# Antibody Fv variants against a polymerase beta nucleotidyltransferase domain

The target was a bacterial polymerase beta nucleotidyltransferase domain-containing protein.

Target sequence: MRIMSQDIRAYLSESMQSDLNKVLSVLEKYDAEKVIVYGSVARGDYKDESDLDICVEGLDNEYFFMALAECMMASEHSVSMTDMSNASGYFRERILRKGKTVYERNRFEKRSGIRAGESEQSV

Starting Fv, numbered sequentially along each chain: VH: EVQLVQSGAEVKKPGSSVKVSCKASGGTFGNYLMSWVRQAPGQGLEWMGGIFPLVSLTNYAQKFQGRVTITADESTSTAYMELSSLRSEDTAVYYCARRDNRYKRLDSWGQGTLVTVSS VL: NFMLTQPHSVSESPGKTVTISCTRSSGSGKLYLVYWYQQRPGSAPTTVIYINNERASGVPDRFSGSIDSSSNSASLTISGLKTEDEADYYCQSFDSSTLSYVFGGGTKLTVL

Computed backbone of the complex, before any changes:
Amino acid sequence: MRIMSQDIRAYLSESMQSDLNKVLSVLEKYDAEKVIVYGSVARGDYKDESDLDICVEGLDNEYFFMALAECMMASEHSVSMTDMSNASGYFRERILRKGKTVYERNRFEKRSGIRAGESEQSV
Amino acid sequence: EVQLVQSGAEVKKPGSSVKVSCKASGGTFGNYLMSWVRQAPGQGLEWMGGIFPLVSLTNYAQKFQGRVTITADESTSTAYMELSSLRSEDTAVYYCARRDNRYKRLDSWGQGTLVTVSS
Amino acid sequence: NFMLTQPHSVSESPGKTVTISCTRSSGSGKLYLVYWYQQRPGSAPTTVIYINNERASGVPDRFSGSIDSSSNSASLTISGLKTEDEADYYCQSFDSSTLSYVFGGGTKLTVL
Repeated sequence: MRIMSQDIRAYLSESMQSDLNKVLSVLEKYDAEKVIVYGSVARGDYKDESDLDICVEGLDNEYFFMALAECMMASEHSVSMTDMSNASGYFRERILRKGKTVYERNRFEKRSGIRAGESEQSV
Repeated sequence: EVQLVQSGAEVKKPGSSVKVSCKASGGTFGNYLMSWVRQAPGQGLEWMGGIFPLVSLTNYAQKFQGRVTITADESTSTAYMELSSLRSEDTAVYYCARRDNRYKRLDSWGQGTLVTVSS
Repeated sequence: NFMLTQPHSVSESPGKTVTISCTRSSGSGKLYLVYWYQQRPGSAPTTVIYINNERASGVPDRFSGSIDSSSNSASLTISGLKTEDEADYYCQSFDSSTLSYVFGGGTKLTVL
């Protein structure tokens, strides 16, 4: 079971909502634990040329650039992706305070104990 | 500011293959999608596929799936497009183009490579 | 993939305004983001409009783009038409279901 923030949907354009859904599908495939939207999309004051700014948690380092490339290929809007482990200082604090969580793996899903090579379990 | 220089024109027989190169200079290579677009004489632009060179992630237009192979060599900043089982309707100018990853536009284009398929 | 339909040709006199349409096929979903390319004879295409109405670097202000969601179409408008604007113009969008770039059929602009 996945949990998605409902308050961000109130102001997303159809194209941005479609792109966010595609980005989440990719990141779930790569077994990400949590996805946070920040920046102008999280504030609701974005323009057509604005980045979809996302921060990801629990994404295996070896898959980061492949996941980013797939998000960029699938999305009509520009995508900028940061791993929370690489965020520091004021930038990290702003993501944690102002960001909107749009995906978080349910605690009761089978994430724990599944690391036999190429895991198929994404939640 | 990035320049894309393609290999020279080729004449091919039906049933053969062609491999066109596209060398990038004056900018970064691996972080940008490189696309291939063709244009038959007097016709419009047709996207064939692309590659994200950093991770060699490819995507092909359905029409060319199974006939086109796109590769990249980051050490030489060169992308390649190979089209197999050539037929006369594959006669076209083949362009490489770099996508701006922020805006989904093709912002730099090679000079084009004419491939003529005739018996 | 969906189709993007453009008029085959348009013409207008220097100093006037021309509009080139680009319509996404009905029943195929909405047109969200559109890019426009100019191609002069014997040359590779160049970008003139990205993301609906944003001009590429060096493109004059007389070039503008728009989206009309009610008609599911985009438009490229060139005001103050100059003879150097004579070219083929292509719209392009992205089909997310096939992860494909889709070009319109192209419009030949003649400046009389």

Every structure and binding outcome described here was computed rather than measured.

## Heavy-chain Val55Ile and Leu57Asn

Heavy-chain Val55, which rested on target Phe65 and Met66, became isoleucine, and Leu57, which touched target Met66, Ala69, Glu70 and Met73, became asparagine. Predicted affinity decreased relative to the starting Fv, which remained the working design. The candidate could not be placed reliably on the target. A polar amide may suit this largely nonpolar helical surface poorly, although the edits were not separated.

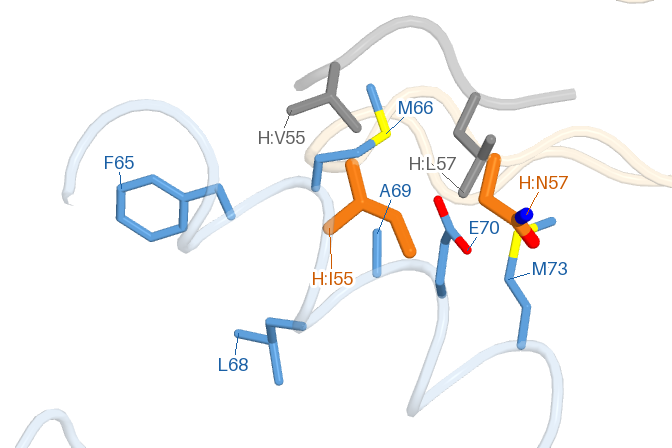
Heavy-chain Leu57Asn and Val55Ile overlaid on the earlier pose near target Phe65, Met66 and Met73, with old side chains gray, new ones orange and target residues blue. Throughout, dashed lines are the polar contacts of just the one model drawn; the text counts only contacts that most of the models share.

## Heavy-chain Val55His and light-chain Ile51Lys

Histidine replaced heavy-chain Val55 beside target Phe65 and Met66, and lysine replaced light-chain Ile51, which lay against target Asp48 and Glu49. The candidate ranked worse and gave no dependable binding geometry. Both edits exchanged a branched hydrocarbon for a more polar group, so either could have disturbed packing.

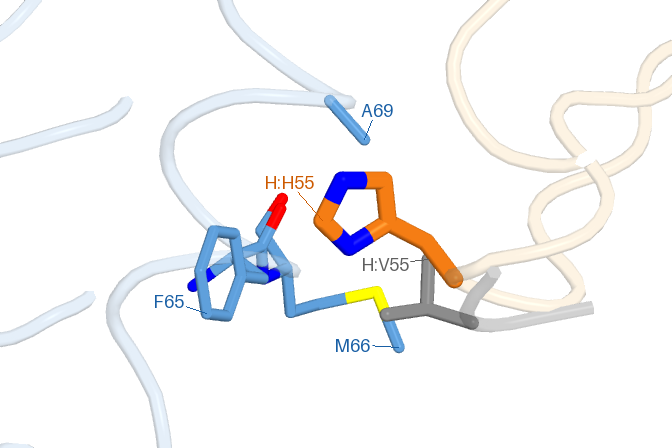
Heavy-chain Val55His overlaid on the earlier pose, with target Phe65, Met66 and Ala69.

## Heavy-chain Tyr103Asn and light-chain Tyr32Lys

Heavy-chain Tyr103, in contact with target Glu49, was changed to asparagine, and light-chain Tyr32, in contact with target Glu14, Ser15 and Glu76, to lysine. The predicted effect was negative. With the pose uncertain, the cause could not be traced, but a positive charge near two glutamates was evidently not enough in this pairing.

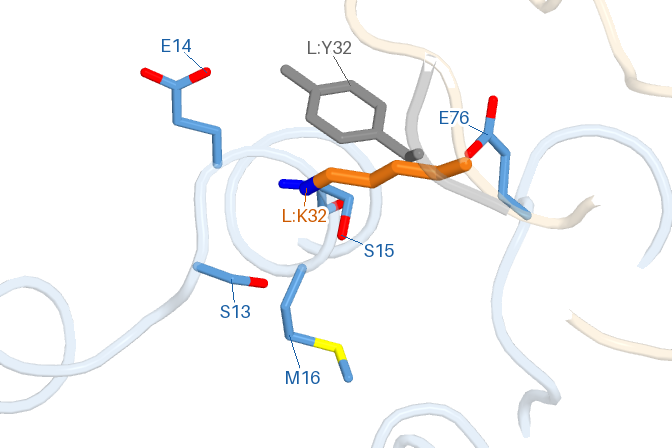
Light-chain Tyr32Lys superimposed on the earlier pose, beside target Glu14, Ser15 and Glu76.

## Heavy-chain Leu57Tyr and Asn101Ile, light-chain Phe94Lys

This candidate combined heavy-chain Leu57Tyr and Asn101Ile with light-chain Phe94Lys. The leucine had lain along the target helix between Met66 and Met73, the asparagine against target Met72, and the phenylalanine against target Glu76. The calculation disfavored the combination and did not settle on a pose. Tyrosine may have crowded the helix, though either of the other edits could also have been responsible.

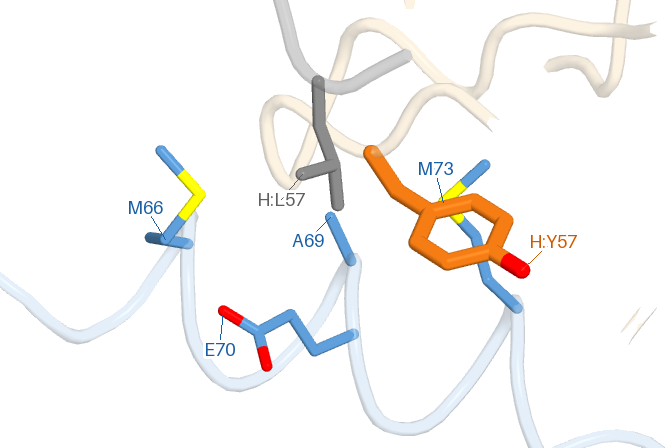
Heavy-chain Leu57Tyr overlaid on the earlier pose, with target Met66, Ala69, Glu70 and Met73.

## Light-chain Tyr32Asp

A single edit put aspartate in place of light-chain Tyr32, the CDR-L1 residue lying against target Glu14, Ser15 and Glu76. Predicted affinity fell, and no reliable contacts could be assigned. The likely reason was repulsion between the new carboxylate and the two target glutamates.

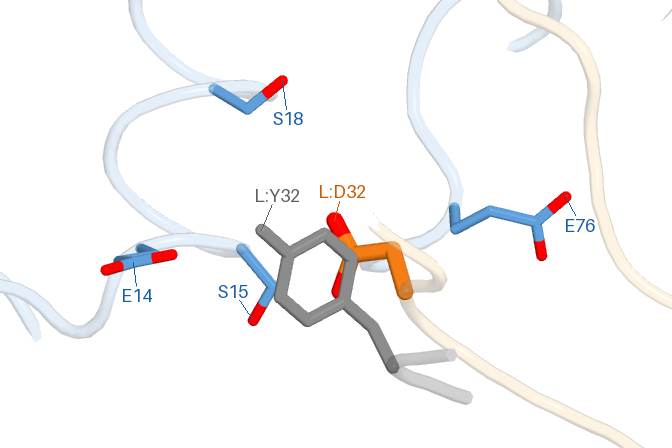
Light-chain Tyr32Asp with target Glu14, Ser15, Ser18 and Glu76.

## Heavy-chain Phe52Ser and light-chain Glu54Asp

Heavy-chain Phe52, which packed against target Ala69, became serine. Light-chain Glu54, close to the like charge of target Glu49, became aspartate. The pair ranked worse, and its placement was uncertain. Serine probably gave up useful nonpolar bulk in CDR-H2, while aspartate retained the negative charge near the target glutamate.

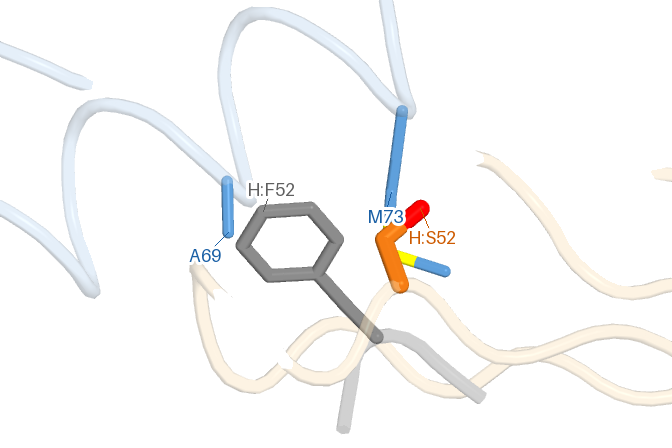
Heavy-chain Phe52Ser superimposed on the earlier pose, near target Ala69 and Met73.

## Heavy-chain Arg102Thr and light-chain Asn52Arg

Threonine replaced heavy-chain Arg102, which formed a salt bridge with target Asp51 and a backbone hydrogen bond to target Ser78. Arginine replaced light-chain Asn52, a hydrogen-bond partner of target Asp48. Predicted affinity decreased, and no trustworthy complex emerged. A positive charge added in CDR-L2 may have been unable to substitute for the one removed from CDR-H3.

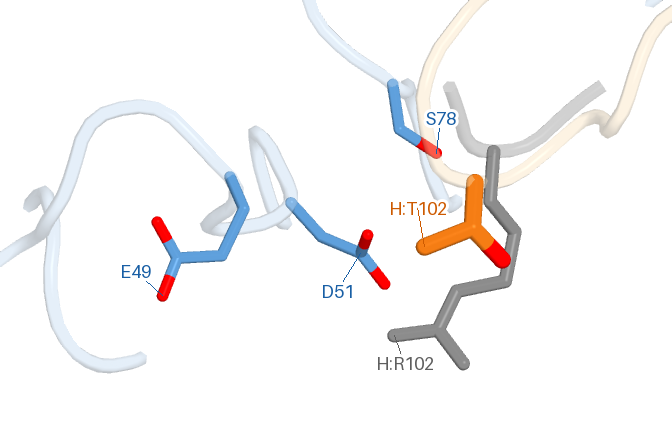
Heavy-chain Arg102Thr with target Glu49, Asp51 and Ser78.

## Light-chain Leu33Phe

Light-chain Leu33, which touched target Asp48, Glu76 and His77, was changed to phenylalanine. Predicted affinity rose, and the candidate became the working design. Phenylalanine kept the same partners, suggesting that its broader, flat ring better filled the space between these two target loops.

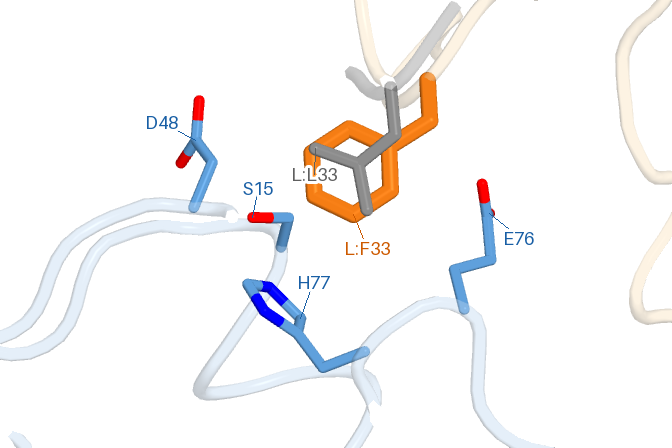
Light-chain Leu33Phe with target Ser15, Asp48, Glu76 and His77.

## Heavy-chain Leu54Phe and Arg102Lys, light-chain Ile51Tyr

Heavy-chain Leu54Phe and Arg102Lys were combined with light-chain Ile51Tyr. In the working design, the leucine touched target Phe65, the arginine now only grazed target Asp51 and Ser78, and the isoleucine rested on target Asp48 and Glu49. The candidate ranked far better, and all three edits were carried forward.

Heavy-chain Phe54 reached target Ala69 as well as Phe65, and heavy-chain Lys102 lay against target Glu49 and hydrogen-bonded to its backbone. Light-chain Tyr51 kept the isoleucine's partners. Elsewhere, heavy-chain Phe52 and Asn59 gained contact with target Met73, and light-chain Phe33 with target Ser15. Fuller coverage of the helix and a better-seated cation may both have contributed, but no edit was isolated.

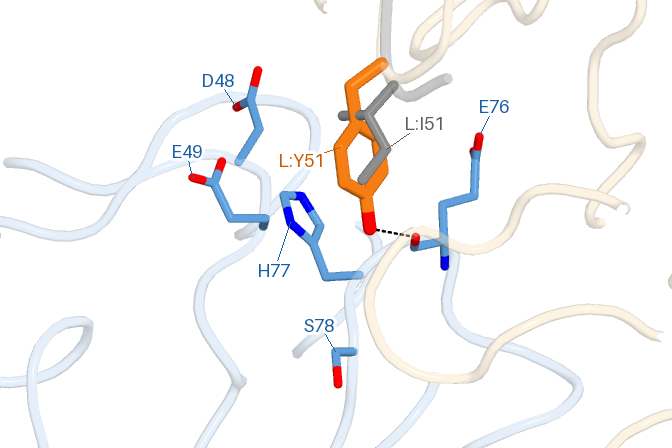
Light-chain Ile51Tyr with target Asp48, Glu49 and Glu76 to Ser78.

## Heavy-chain Asn101Glu and light-chain Tyr32Leu

Heavy-chain Asn101, whose backbone now hydrogen-bonded to target Ser78, became glutamate. Light-chain Tyr32, now against target Glu14, Ser15 and Ser18, became leucine. The predicted effect was strongly negative, leaving no credible pose. An added carboxylate may have been repelled by the target's acidic loops, and leucine offered no side-chain hydrogen bond to its polar surroundings.

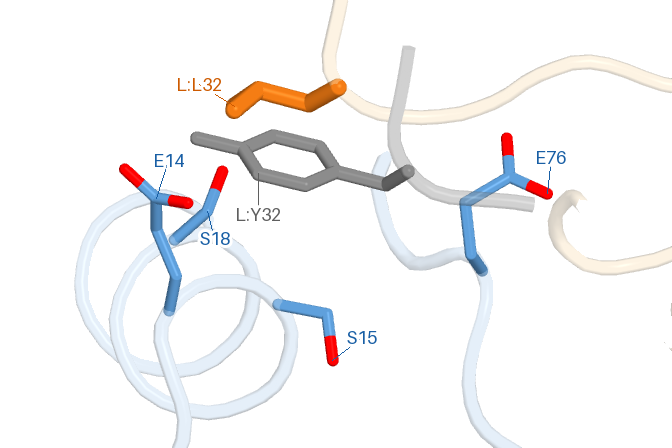
Light-chain Tyr32Leu with target Glu14, Ser15, Ser18 and Glu76.

## Heavy-chain Phe52Ile and Lys102Arg, light-chain Tyr51Arg

Isoleucine replaced heavy-chain Phe52, which covered target Ala69, Met72 and Met73. Arginine replaced both heavy-chain Lys102, bonded to the backbone of target Glu49, and light-chain Tyr51, which touched target Asp48 and Glu49. Predicted affinity fell sharply. The model was too uncertain to show new contacts. Loss of the ring over the methionines was one plausible cause, and poor accommodation of the arginines another.

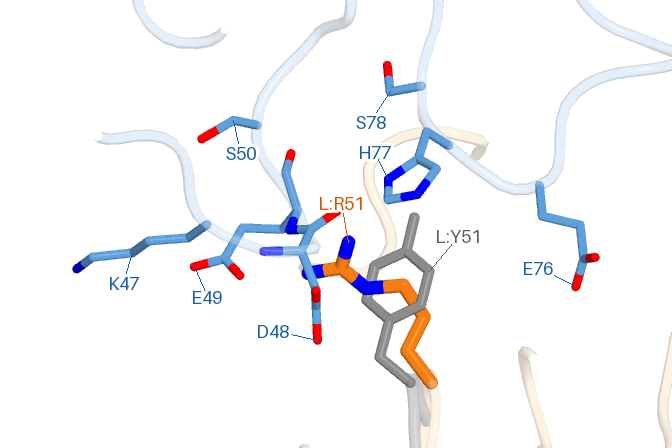
Light-chain Tyr51Arg overlaid on the earlier pose, with target Lys47 to Ser50 and Glu76 to Ser78.

## Light-chain Glu54Lys and Leu99Thr

Light-chain Glu54, still near target Glu49, was switched to lysine, and light-chain Leu99, against target Met73 and Ala74, to threonine. The calculation favored this candidate, which became the working design. Lys54 only brushed target Glu49, Thr99 kept the leucine's partners, and light-chain Ser96 lost its packing with target Lys22. Relief of charge repulsion was a likely explanation, although the threonine's share remained unknown.

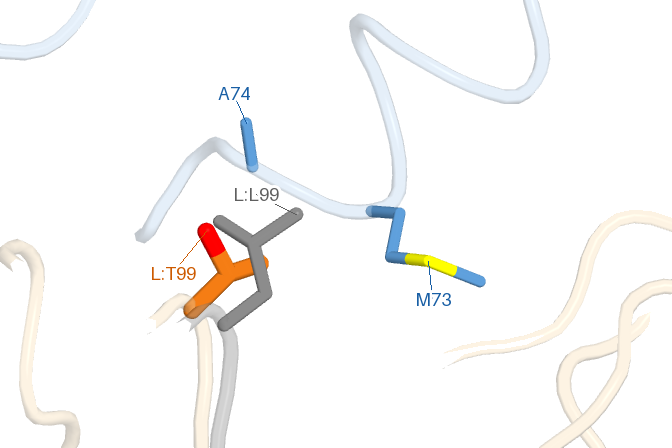
Light-chain Leu99Thr with target Met73 and Ala74.

## Heavy-chain Phe52Tyr and Thr58Asn, light-chain Phe94Met

Heavy-chain Phe52Tyr altered the ring over target Ala69, Met72 and Met73, and heavy-chain Thr58Asn altered a marginal neighbor of that same Met73. Light-chain Phe94Met replaced a ring touching target Ala74 and Glu76. Predicted affinity was essentially unchanged, and the edits were not kept.

Each new residue retained the old partners, with Met94 also reaching target Ser75. Heavy-chain Phe54 gained contact with target Met72 while heavy-chain Asn101 lost it. These conservative exchanges appeared to be tolerated, though opposing effects could have cancelled.

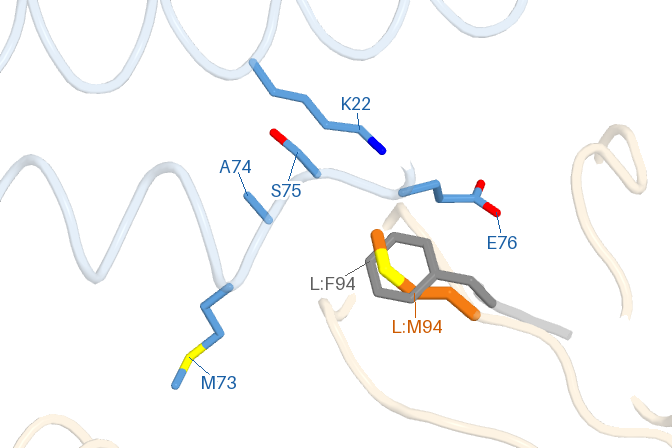
Light-chain Phe94Met with target Lys22 and Met73 to Glu76.

## Heavy-chain Val55Ile and Thr58Ser

Heavy-chain Val55, on target Phe65 and Met66, became isoleucine, and heavy-chain Thr58, which scarcely reached target Met73, became serine. The candidate ranked worse. Ile55 held target Met66 but lost Phe65, and Ser58 made no consistent contact, although light-chain Ser96 regained target Lys22. Both candidates carrying Val55Ile had been disfavored, hinting that the site suited the smaller valine, but neither tested that edit alone.

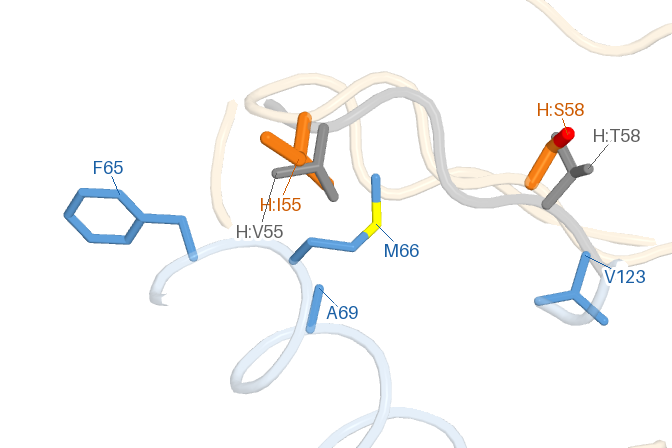
Heavy-chain Val55Ile and Thr58Ser with target Phe65, Met66 and Ala69.

## Light-chain Tyr32Thr and Tyr51Ile

Threonine replaced light-chain Tyr32, which lay against target Glu14, Ser15 and Glu76. Light-chain Tyr51, on target Asp48 and Glu49, returned to isoleucine. Predicted affinity increased, and both edits entered the working design.

Thr32 packed against and hydrogen-bonded to target Glu76, which also gained a bond from the backbone of light-chain Phe33. Ile51 kept the tyrosine's partners. Heavy-chain Arg99 lost a hydrogen bond to the backbone of target Met72, and light-chain Lys30 lost contact with target Glu14. The small hydroxyl side chain may have let CDR-L1 settle around Glu76, outweighing those losses. Tyrosine at position 51 appeared dispensable in this setting.

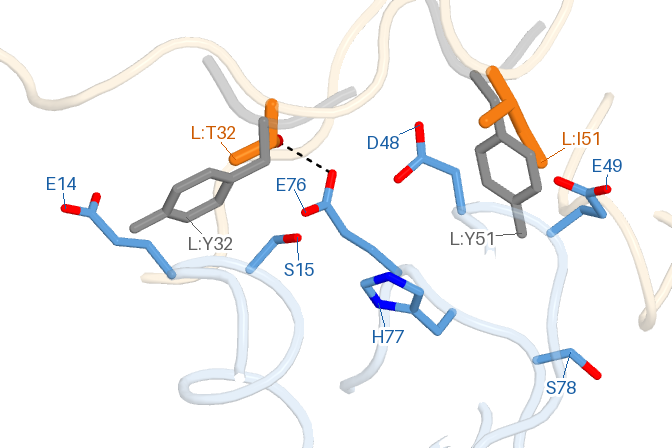
Light-chain Tyr51Ile and Tyr32Thr with target Glu14, Ser15, Asp48, Glu49 and Glu76.

## Heavy-chain Phe54Val, light-chain Phe33His and Ile51Lys

Heavy-chain Phe54, on target Phe65 and Ala69, was shortened to valine. Light-chain Phe33, against target Asp48, Glu76 and His77, became histidine, and light-chain Ile51, against target Asp48 and Glu49, became lysine. The calculation strongly disfavored the set.

Val54 had no stable target contact. His33 hydrogen-bonded to target Asp48 and Glu76 but lost His77, while Lys51 formed a salt bridge with target Asp48 and bonded to the Glu76 backbone. Heavy-chain Arg99 recovered its bond to target Met72, and light-chain Lys54 lost its packing with target Glu49. The new polar bonds probably could not repay the lost aromatic packing and the cost of removing water from polar groups.

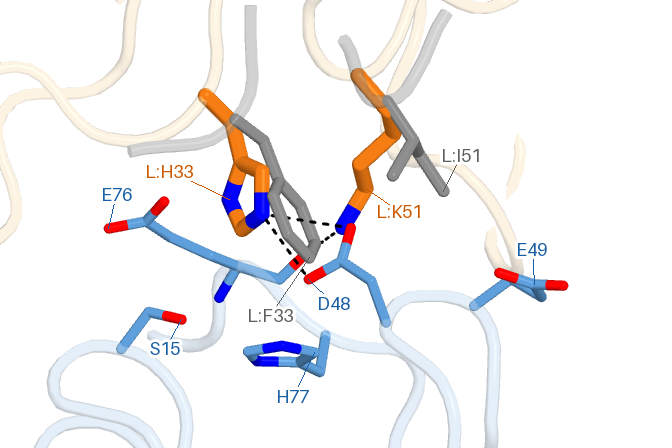
Light-chain Phe33His and Ile51Lys with target Asp48, Glu49, Glu76 and His77.

## The best-ranked design

The best design overall carried heavy-chain Leu54Phe and Arg102Lys with light-chain Tyr32Thr, Leu33Phe, Glu54Lys and Leu99Thr. It ranked far better than the starting Fv, and its interface was predicted with confidence.

Final sequence: VH: EVQLVQSGAEVKKPGSSVKVSCKASGGTFGNYLMSWVRQAPGQGLEWMGGIFPFVSLTNYAQKFQGRVTITADESTSTAYMELSSLRSEDTAVYYCARRDNKYKRLDSWGQGTLVTVSS VL: NFMLTQPHSVSESPGKTVTISCTRSSGSGKLTFVYWYQQRPGSAPTTVIYINNKRASGVPDRFSGSIDSSSNSASLTISGLKTEDEADYYCQSFDSSTTSYVFGGGTKLTVL

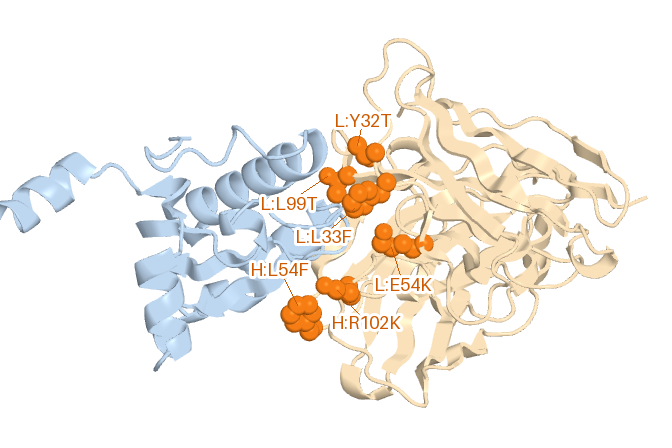
The whole final complex, with the target pale blue, the binder pale orange and side chains that differ from the start as orange spheres.

## What the predictions favored against this target

On the target helix bearing Phe65, Met66, Ala69, Met72 and Met73, the predictions favored a hydrophobic heavy-chain surface: aromatic rings at 52 and 54, a compact valine at 55 and leucine at 57, with Leu33 alongside.

At the acidic loops, they favored specifically placed lysines. In the final model, heavy-chain Lys102 formed a salt bridge with target Asp51, and light-chain Lys54 formed one with target Glu49. Heavy-chain Lys104, never varied, hydrogen-bonded to the backbone of target Met72, Ser75 and His77. Around target Glu76 and Asp48, the preferred light chain offered a small hydrogen-bond donor at 32, phenylalanine at 33 and an uncharged packing residue at 51.

The predictions argued against acidic residues at light-chain 32 and 54 or heavy-chain 101, and against giving up nonpolar bulk in CDR-H2. Candidates with a cation at light-chain 32, 51 or 94 also ranked worse despite the nearby target carboxylates. Only light-chain Leu33Phe and Tyr32Asp were tested alone, so the other preferences remained inferences from combined edits.